Changing a minibinder against ribosome maturation factor RimM

The surface that this 89-residue minibinder covers on ribosome maturation factor RimM, from Mycoplasmatota, lies toward the target's C-terminal end. It consists of short stretches of strand and the loops beside them, where aromatic and aliphatic side chains mix with a few polar ones. All structures and binding effects described here come from computer modelling, and none has been measured.

The target sequence is: MALVPIGKIVNTHGLKGEVRILPSTDFQADRYAPGKTIVLDAPSGRRDLFVISYRPHRGFDLLTFDGIDTIEAAESLKGMTILAEEAAPVRLAKNEYRAAELIGLSVIQGGKTVGAVSGVREFPQGDYLEIRKNDGSSALVPFVDALVPEVDLTARIIVVTEMEGLL

The starting binder sequence is: SRKIFKIDLDLKSGKVTAEEITEAQAKKSFKEFVANLVKTYSILKIQLKSAPVEFDGKPAELLIDSFKLKDKKSGKEVIKLFMLIIQDD

The predicted pose of the binder on its target:
């Protein structure tokens, strides 16, 4: 299994060895869970770190690791990337999807392919799908059940409600 | 920590309410808002806007989801808004 980046240590937090992570994964609750072993990509080589605690904070994720329990130890990790094995299917909560799983899906409306998902924009009220339509124009659609009743990752399609003006 | 406030404006009375909510509550409220409006309306246009504002004496961000709608029965067009204030401590 190849190791992939799941975040970067950008700063320390407090006096107890917490580090701030800028995530490069949409599945922090799984990838950063207490009890996970992750890989620190240090200049001296890669080493395993065992996650003791995880909590989200203001757009960052806060982690502590076994053996890293002082600010001095945490400071030594600043700037380094954390890696994990490329997950075989990450267990998702029902109806949760990674942005990467959604990008590139064919958009079906009224039984016809009308475009593809070109991006996902995240907001406090939820995600918006960016859709590149067949004519080259773009639209934003809230990613909610009423407007996006079906996602089929096996068929690689996403269904958008047939409604005047939505797309 | 980040605070989120759901903003409601009654255009007839001019009454404005601000309720502090969690991110999970904001997502649920938005899903319900969209689900309810599509019962009556077709969506003609969706715009997401943000602007810096002052809220309770501090800097904040106002987020507005603007829905241009067409009543399925009457054909009349209306605009409905979903509004949040986001404020860092």
């Amino acid at each position: 299994m190849a190791l992939v980046p799941i975040g970067k240590i950008v700063n320390t937090h407090g006096l107890k060895g917490e580090v701030r992570i800028l995530p490069s994964t949409d599945f922090q609750a799984d990838r950063y869970a207490p009890g996970k072993t992750i890989v620190l990509d240090a200049p001296s080589g890669r080493r395993d770190l065992f996650v003791i605690s995880y909590r989200p904070h203001r757009g960052f994720d806060l982690l502590t690791f076994d053996g890293i329990d002082t600010i001095e130890a945490a400071e030594s990790l600043k700037g380094m990337t954390i890696l994990a094995e490329e997950a075989a299917p990450v267990r998702l909560a029902k109806n949760e999807y990674r942005a990467a799983e959604l990008i590139g899906l064919s958009v079906i409306q009224g039984g016809k392919t009308v475009g593809a998902v070109s991006g996902v924009r995240e907001f406090p009220q939820g995600d918006y799908l960016e859709i590149r339509k067949n004519d080259g124009s773009s639209a934003l659609v809230p990613f909610v059940d009423a407007l996006v009743p079906e996602v089929d990752l096996t068929a690689r399609i996403i269904v958008v409600t047939e409604m005047e003006g939505l797309l | 920590s980040r605070k989120i406030f759901k903003i409601d404006l009654d255009l007839k009375s001019g009454k404005v309410t601000a309720e502090e909510i969690t991110e999970a509550q904001a997502k649920k409220s938005f899903k319900e808002f969209v689900a309810n409006l599509v019962k009556t309306y077709s969506i003609l246009k969706i715009q997401l806007k943000s602007a810096p504002v002052e809220f309770d004496g501090k800097p904040a961000e106002l987020l507005i989801d603007s829905f241009k709608l067409k009543d399925k029965k009457s054909g009349k067009e209306v605009i409905k808004l979903f509004m949040l204030i986001i404020q860092d401590d």

On one side of the site, the target's P124, Q125 and G126 form a loop between F123 and Y128. Its L140, P142 and V144 lead across to L147 and the tail, around M163 to L166. The binder meets this surface with its first helix and its third, fourth and fifth strands. Each step makes changes to the template, meaning the best design so far, and is judged against it.

The first step, I4->N with D88->P, is predicted to be neutral. On the binder's first strand, I4 only grazes the target's P124, and asparagine rests against it more fully. Position 88, on the fifth strand, has no lasting contact with either side chain. Elsewhere, binder I43 loses touch with target L147. These small shifts bring no net advantage, and the starting design remains the template.

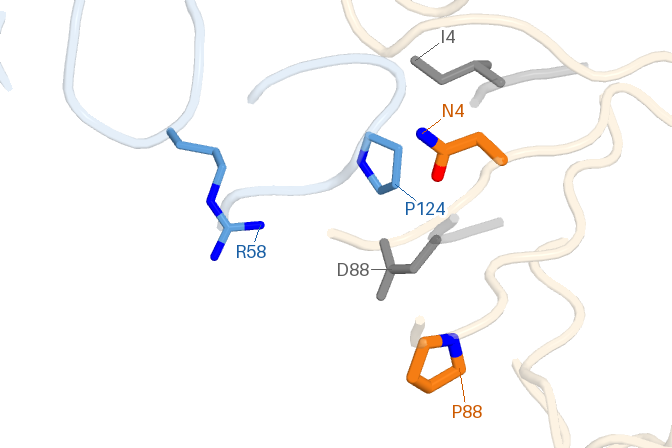
I4->N and D88->P with target R58 and P124, showing old side chains in gray, new ones in orange and target residues in blue. Dashes in these pictures mark polar contacts in a single prediction; only those that persist from model to model count as bonds in the text.

Next, F30->D with L44->N is predicted to destabilize the complex severely. From the helix, F30 lies against the target's Q125, Y128, P142 and V144, while L44, on the third strand, only brushes target E164 and G165. The variant cannot be placed reliably on the target. The likelier cause is the exchange of a broad aromatic ring for a small charged group that is costly to bury, though the two changes are not separated.

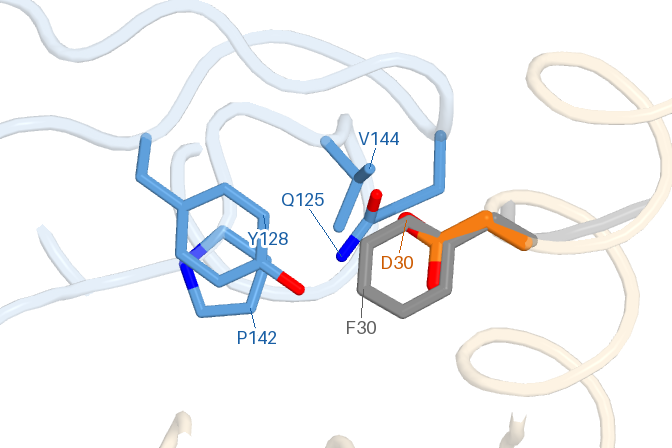
F30->D with target Q125, Y128, P142 and V144.

The pair S42->T and L48->R, both on the third strand, underperforms in silico by a wide margin. In the template, S42 skims the target's M163 and E164, and L48 sits against the rings of target F123 and Y128. No dependable arrangement emerges for the variant. Arginine may be too long and too polar for the space that leucine fills.

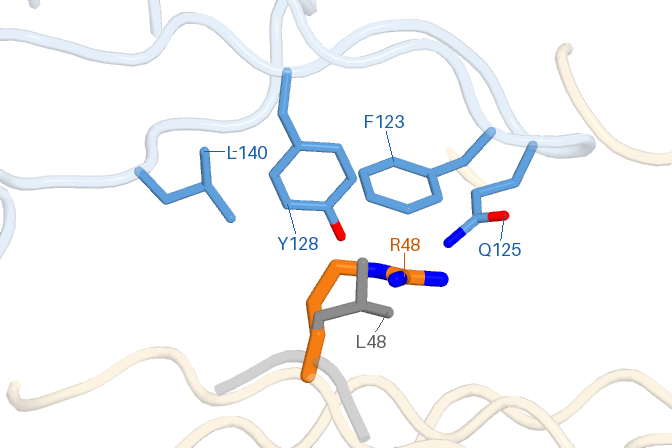
L48->R with target F123, Q125, Y128 and L140.

Combining S42->T with L48->I is predicted to stabilize the complex. Threonine adds a methyl group and settles against target M163, while isoleucine keeps the contacts with target F123 and Y128. The gain comes despite the loss of a salt bridge between binder K31 and target D145. Neither change can take sole credit, but this variant differs from the previous one only at position 48, so isoleucine is clearly favored over arginine there. Both changes enter the template.

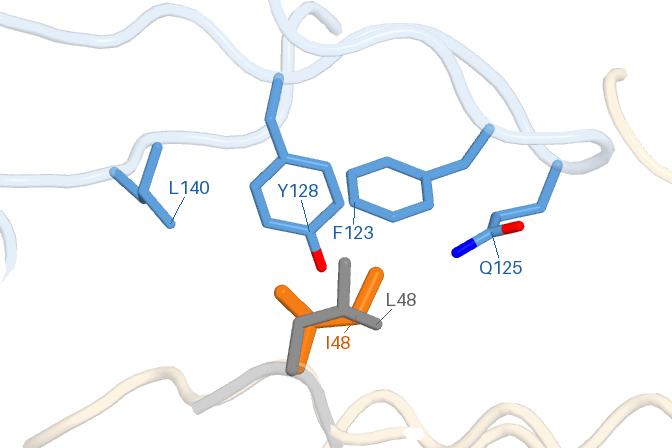
L48->I with target F123, Q125, Y128 and L140.

Together, V16->S, K27->Q and D65->T are predicted to be deleterious. On the helix, Q27 keeps the lysine's contact with target Q125 but not with G126. On the fourth strand, T65 preserves the aspartate's hydrogen bonds to target Q125 and Y128, while its packing moves from the former to the latter. Binder L63 also leaves target P124. Position 16, on the second strand, has no steady contact before or after, so any effect of serine may act through the binder's own fold. The contacts do not single out a cause, and the template stands.

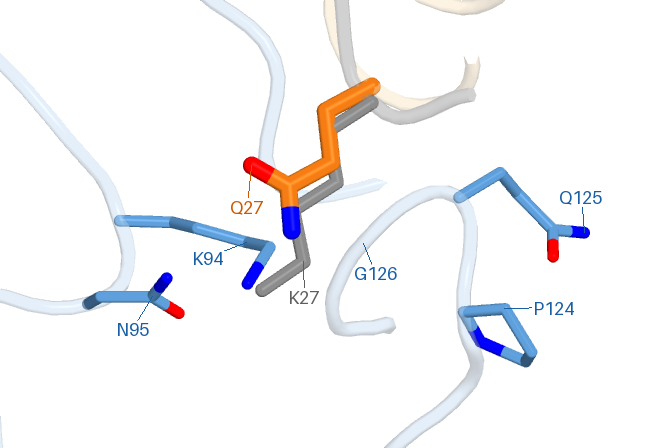
K27->Q with target K94, N95, P124, Q125 and G126.

With K27->Q, I46->V and D56->N, the binder outperforms the template in silico. Q27 again touches target Q125, and loop position 56 stays out of the interface. The smaller V46, on the third strand, keeps target P142 and adds Y128. Nearby, binder I43 gains backbone hydrogen bonds with target E162 and E164, binder V38 moves from target M163 to E162, and binder L63 loses target P124. Trimming position 46 may let the strand seat more closely, although no change is tested alone. All three are carried forward.

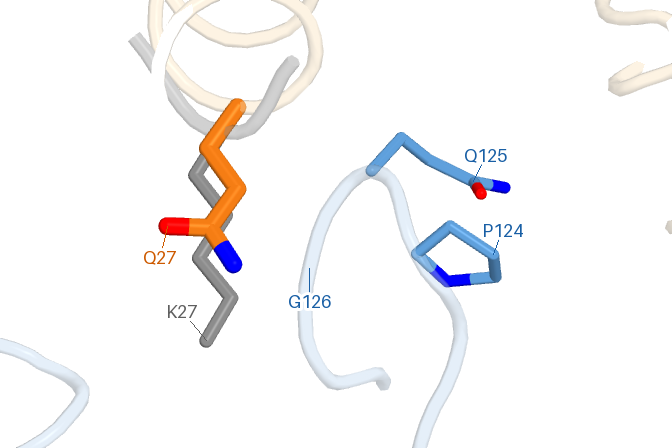
K27->Q with target P124, Q125 and G126.

V38->N with I43->M is predicted to destabilize the complex. On the helix, N38 gives up the valine's contact with target E162 and hardly reaches A146. M43 still meets target M163, but loses L147 and the backbone hydrogen bonds. The binder shifts, bringing its I4 and A26 onto the target's P124 loop while its F30 and V34 come away from target V144, and F30 from Y128 too. The original pair may help hold this end of the interface in place, and it stays.

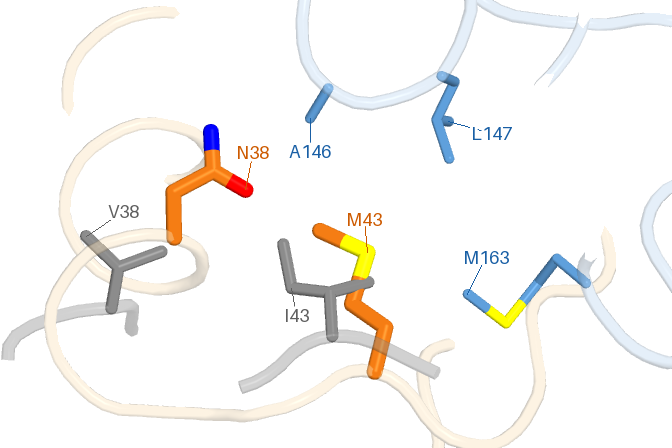
I43->M and V38->N with target A146, L147 and M163, the old binder overlaid on the new pose.

The combination of I43->V and D65->L is predicted to be strongly deleterious. The variant has no trustworthy placement, so only the old contacts offer clues. Leucine cannot make the side-chain hydrogen bonds that D65 forms with target Q125 and Y128, and valine has less reach toward target L147 and M163. Either loss could matter.

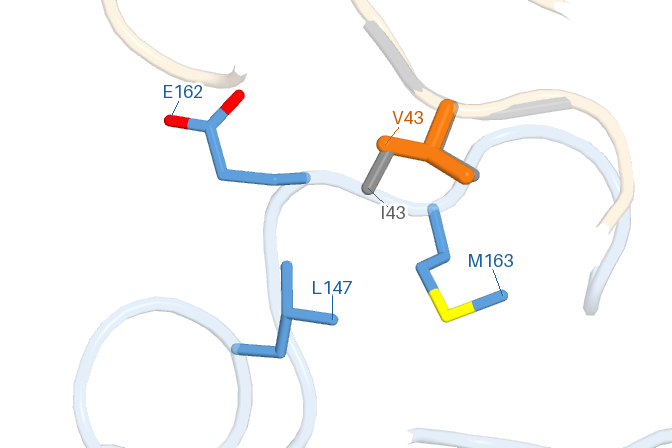
I43->V with target L147, E162 and M163, the variant overlaid on the template's pose.

A variant carrying V34->F and I86->M greatly underperforms in silico. On the helix, F34 adds target A146 to the valine's contacts with V144 and L147. On the fifth strand, M86 keeps target P124 and adds F123. However, the binder shifts, and its F30 loses target Y128, P142 and V144. The new side chains seem to gain local contacts at the price of unseating the central ring, which is why a change has to be read across the whole interface.

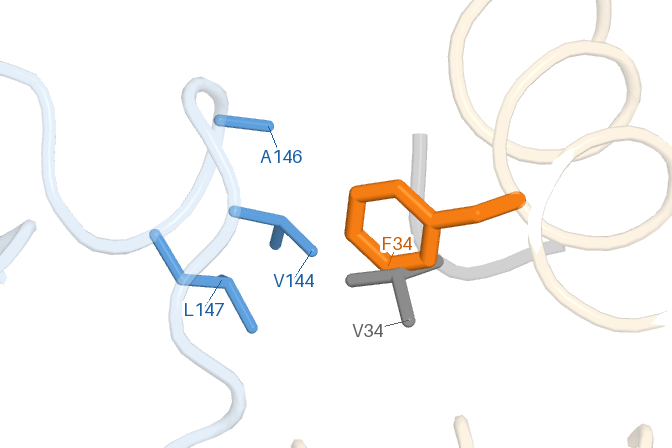
V34->F with target V144, A146 and L147.

Introducing V38->L and V46->L is predicted to destabilize the complex greatly. L38 trades target E162 for A146 and M163, and L46 keeps target P142 but loses Y128. Binder I43 is left without its contact with target L147 or its backbone hydrogen bonds to the tail. Both changes preserve hydrophobic character, so shape is the likelier problem: leucine is longer and branches farther from the backbone, and may prop the third strand away.

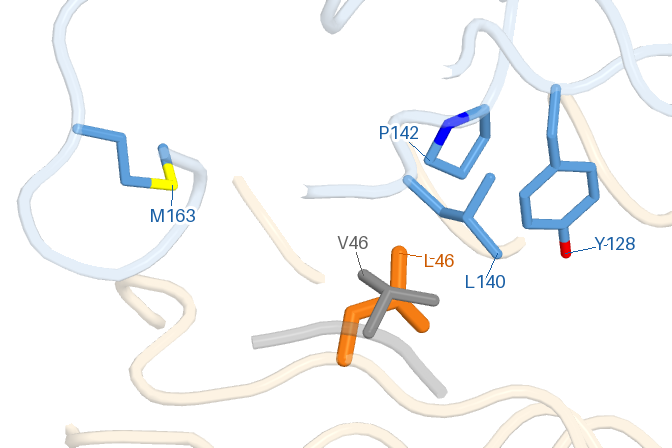
V46->L with target Y128, L140, P142 and M163.

K58->R with D65->T, both on the fourth strand, is predicted to be beneficial. Binder position 58 makes no lasting contact either way. T65 loses the hydrogen bond to target Q125 but keeps the one to Y128 and now also leans on that residue, as suits a side chain with both a hydroxyl and a methyl group. Binder A26 gains target Q125, V46 gains target L140, and V38 leaves target E162. The backbone of I43 switches partners from target E162 and E164 to L166.

Both changes join the template, with threonine the more plausible contributor. Since K27->Q and D65->T have now each appeared in an improved design, suspicion for their earlier joint setback falls on V16->S, although the backgrounds differ.

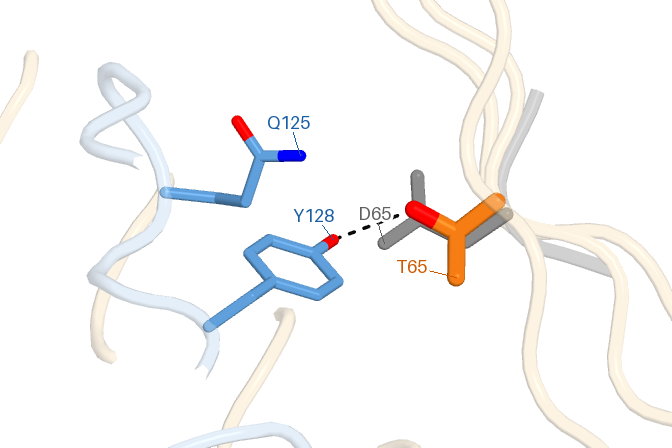
D65->T with target Q125 and Y128.

The set A35->H, I48->K and I86->L underperforms heavily in silico. In the template, A35 on the helix just reaches target A146, I48 lies against target F123 and Y128, and I86 rests on target P124. How the variant would sit is uncertain. Lysine at 48 echoes the earlier arginine, suggesting that this aromatic patch disfavors a long, charged partner, but the other changes may contribute.

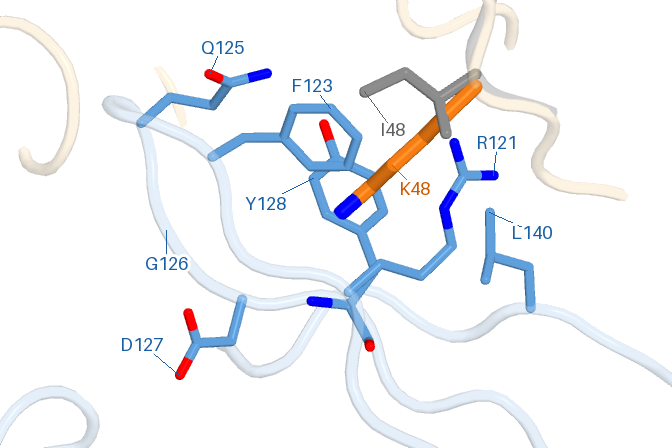
I48->K with target R121, F123, Q125, G126, D127, Y128 and L140, the variant overlaid on the template's pose.

Restoring starting residues through Q27->K, I48->L and T65->D is predicted to be highly deleterious. K27 regains target G126 but lacks the hydrogen bond that Q27 now makes to the backbone of target P124. L48 touches the same rings as I48. D65 recovers its hydrogen bond to target Q125 but no longer packs against Y128. The binder's A26 and V46 lose target Q125 and L140 respectively, and its I43 backbone returns to target E162 and E164. This supports keeping Q27, I48 and T65 as a group, without ranking them.

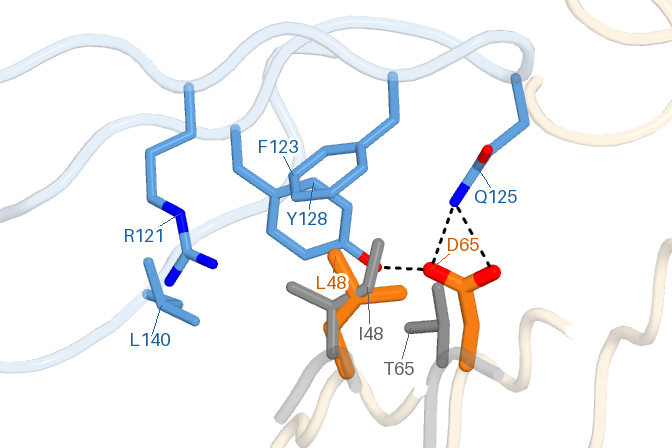
I48->L and T65->D with target R121, F123, Q125, Y128 and L140.

For K45->N with F82->Y, the predicted effect is neutral. Position 45, on the third strand, does not engage the target in either form. On the fifth strand, either ring at 82 lies against target Q125, so the added hydroxyl appears to offer little. Binder I43 gains some packing with target L166, but the template is unchanged.

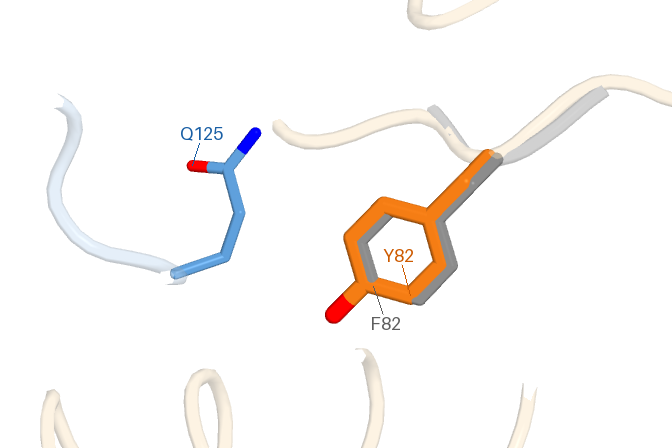
F82->Y with target Q125.

Pairing S13->T with F82->Y performs about as well as the template in silico. Loop position 13 has no steady contact as serine or threonine, and Y82 again meets target Q125. Position 82 seems to accept both aromatic residues, and neither change is adopted.

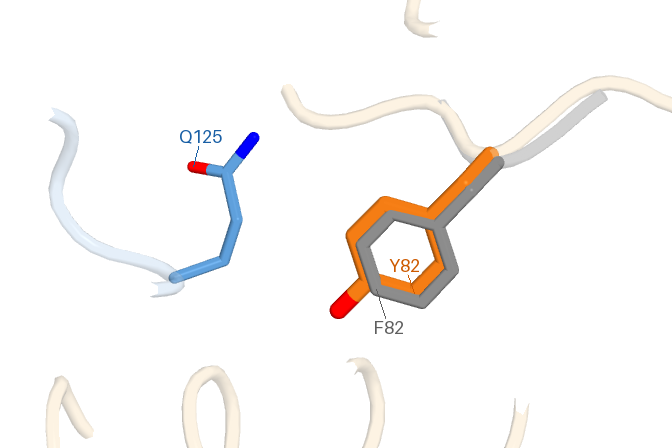
F82->Y beside the target's Q125.

Within the helix, A26->L and F30->V are predicted to destabilize the complex sharply. The template's A26 sits against target Q125, and F30 spans target Q125, Y128, P142 and V144. The variant finds no convincing position. Valine is hydrophobic but probably too small to replace the ring, which would also fit the aspartate result. Leucine at 26 may add crowding.

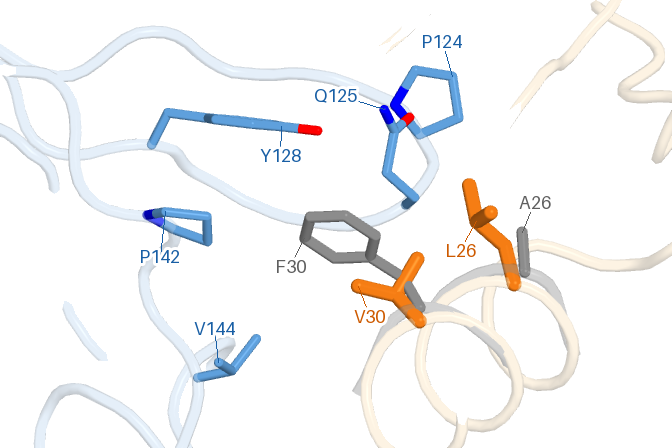
F30->V and A26->L with target P124, Q125, Y128, P142 and V144, the variant overlaid on the template's pose.

K45->N with S74->T is predicted to be neutral. Neither strand position 45 nor loop position 74 holds a contact with the target before or after. Exchanging polar residues outside the interface plausibly leaves it undisturbed, and the template stays.

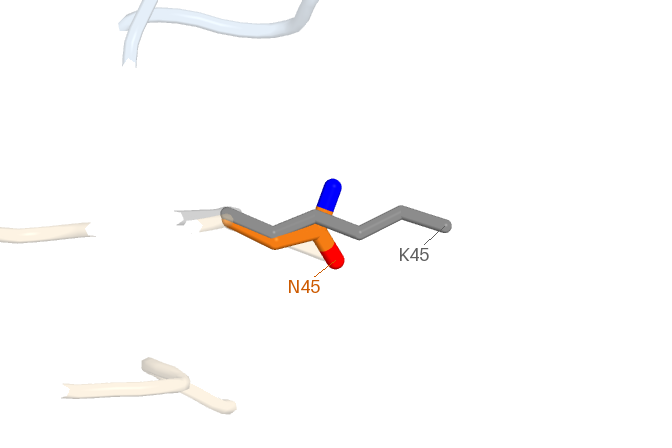
K45->N, with no target residue near enough to draw.

With V38->I and L84->N, the design underperforms in silico. The template's V38 only grazes target A146, L147 and M163, and isoleucine makes fuller contact with A146 and M163. On the fifth strand, N84 largely gives up the leucine's contact with target Q125. That loss may outweigh the gain, or extra bulk at 38 may itself be unhelpful. Neither change is kept.

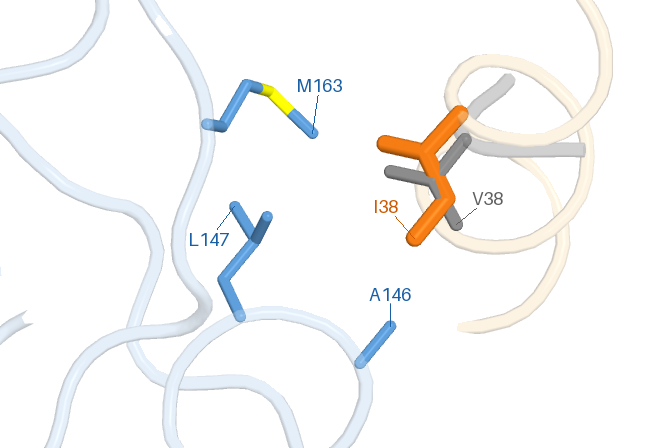
V38->I with target A146, L147 and M163.

The best design is therefore the template carrying K27->Q, S42->T, I46->V, L48->I, D56->N, K58->R and D65->T. It far outperforms the starting binder in silico, and its interface is predicted with confidence.

Its sequence is: SRKIFKIDLDLKSGKVTAEEITEAQAQKSFKEFVANLVKTYTILKVQIKSAPVEFNGRPAELLITSFKLKDKKSGKEVIKLFMLIIQDD

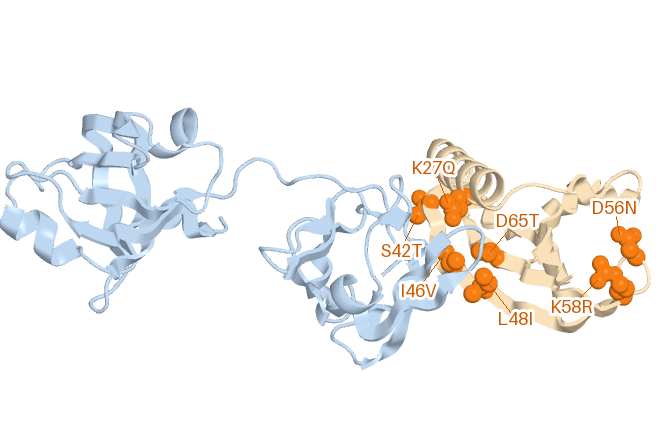
The whole final complex, with the target in pale blue, the binder in pale orange and side chains that differ from the start as orange spheres.

Against this target, the predictions favor a closely fitted hydrophobic center. The binder's F30 supplies a large ring across target Q125, Y128, P142 and V144. Around it, compact beta-branched side chains fare best: I48 against target F123 and Y128, V46 against target L140 and P142, and V34 against target V144 and L147. At the target's tail, binder T42 and I43 cover M163, and the I43 backbone forms a hydrogen bond with target L166.

Near the target's P124 loop, the predictions favor uncharged hydrogen-bonding residues, with Q27 reaching the backbone of target P124 and T65 meeting target Y128. The binder's small A26, an aromatic residue at 82, and aliphatic L84 and I86 line that loop. The polar swaps tried at binder positions 13, 45 and 74 make little difference.

Because changes came in groups, the cautions are mostly inferences. The predictions argue against a long, charged side chain at binder position 48, a small one at 30, added bulk at 34 or 38, leucine at 46, replacing the isoleucine at 43, and removing the hydrogen-bonding group at 65. They favor extra contacts only when the central ring and the third strand stay seated.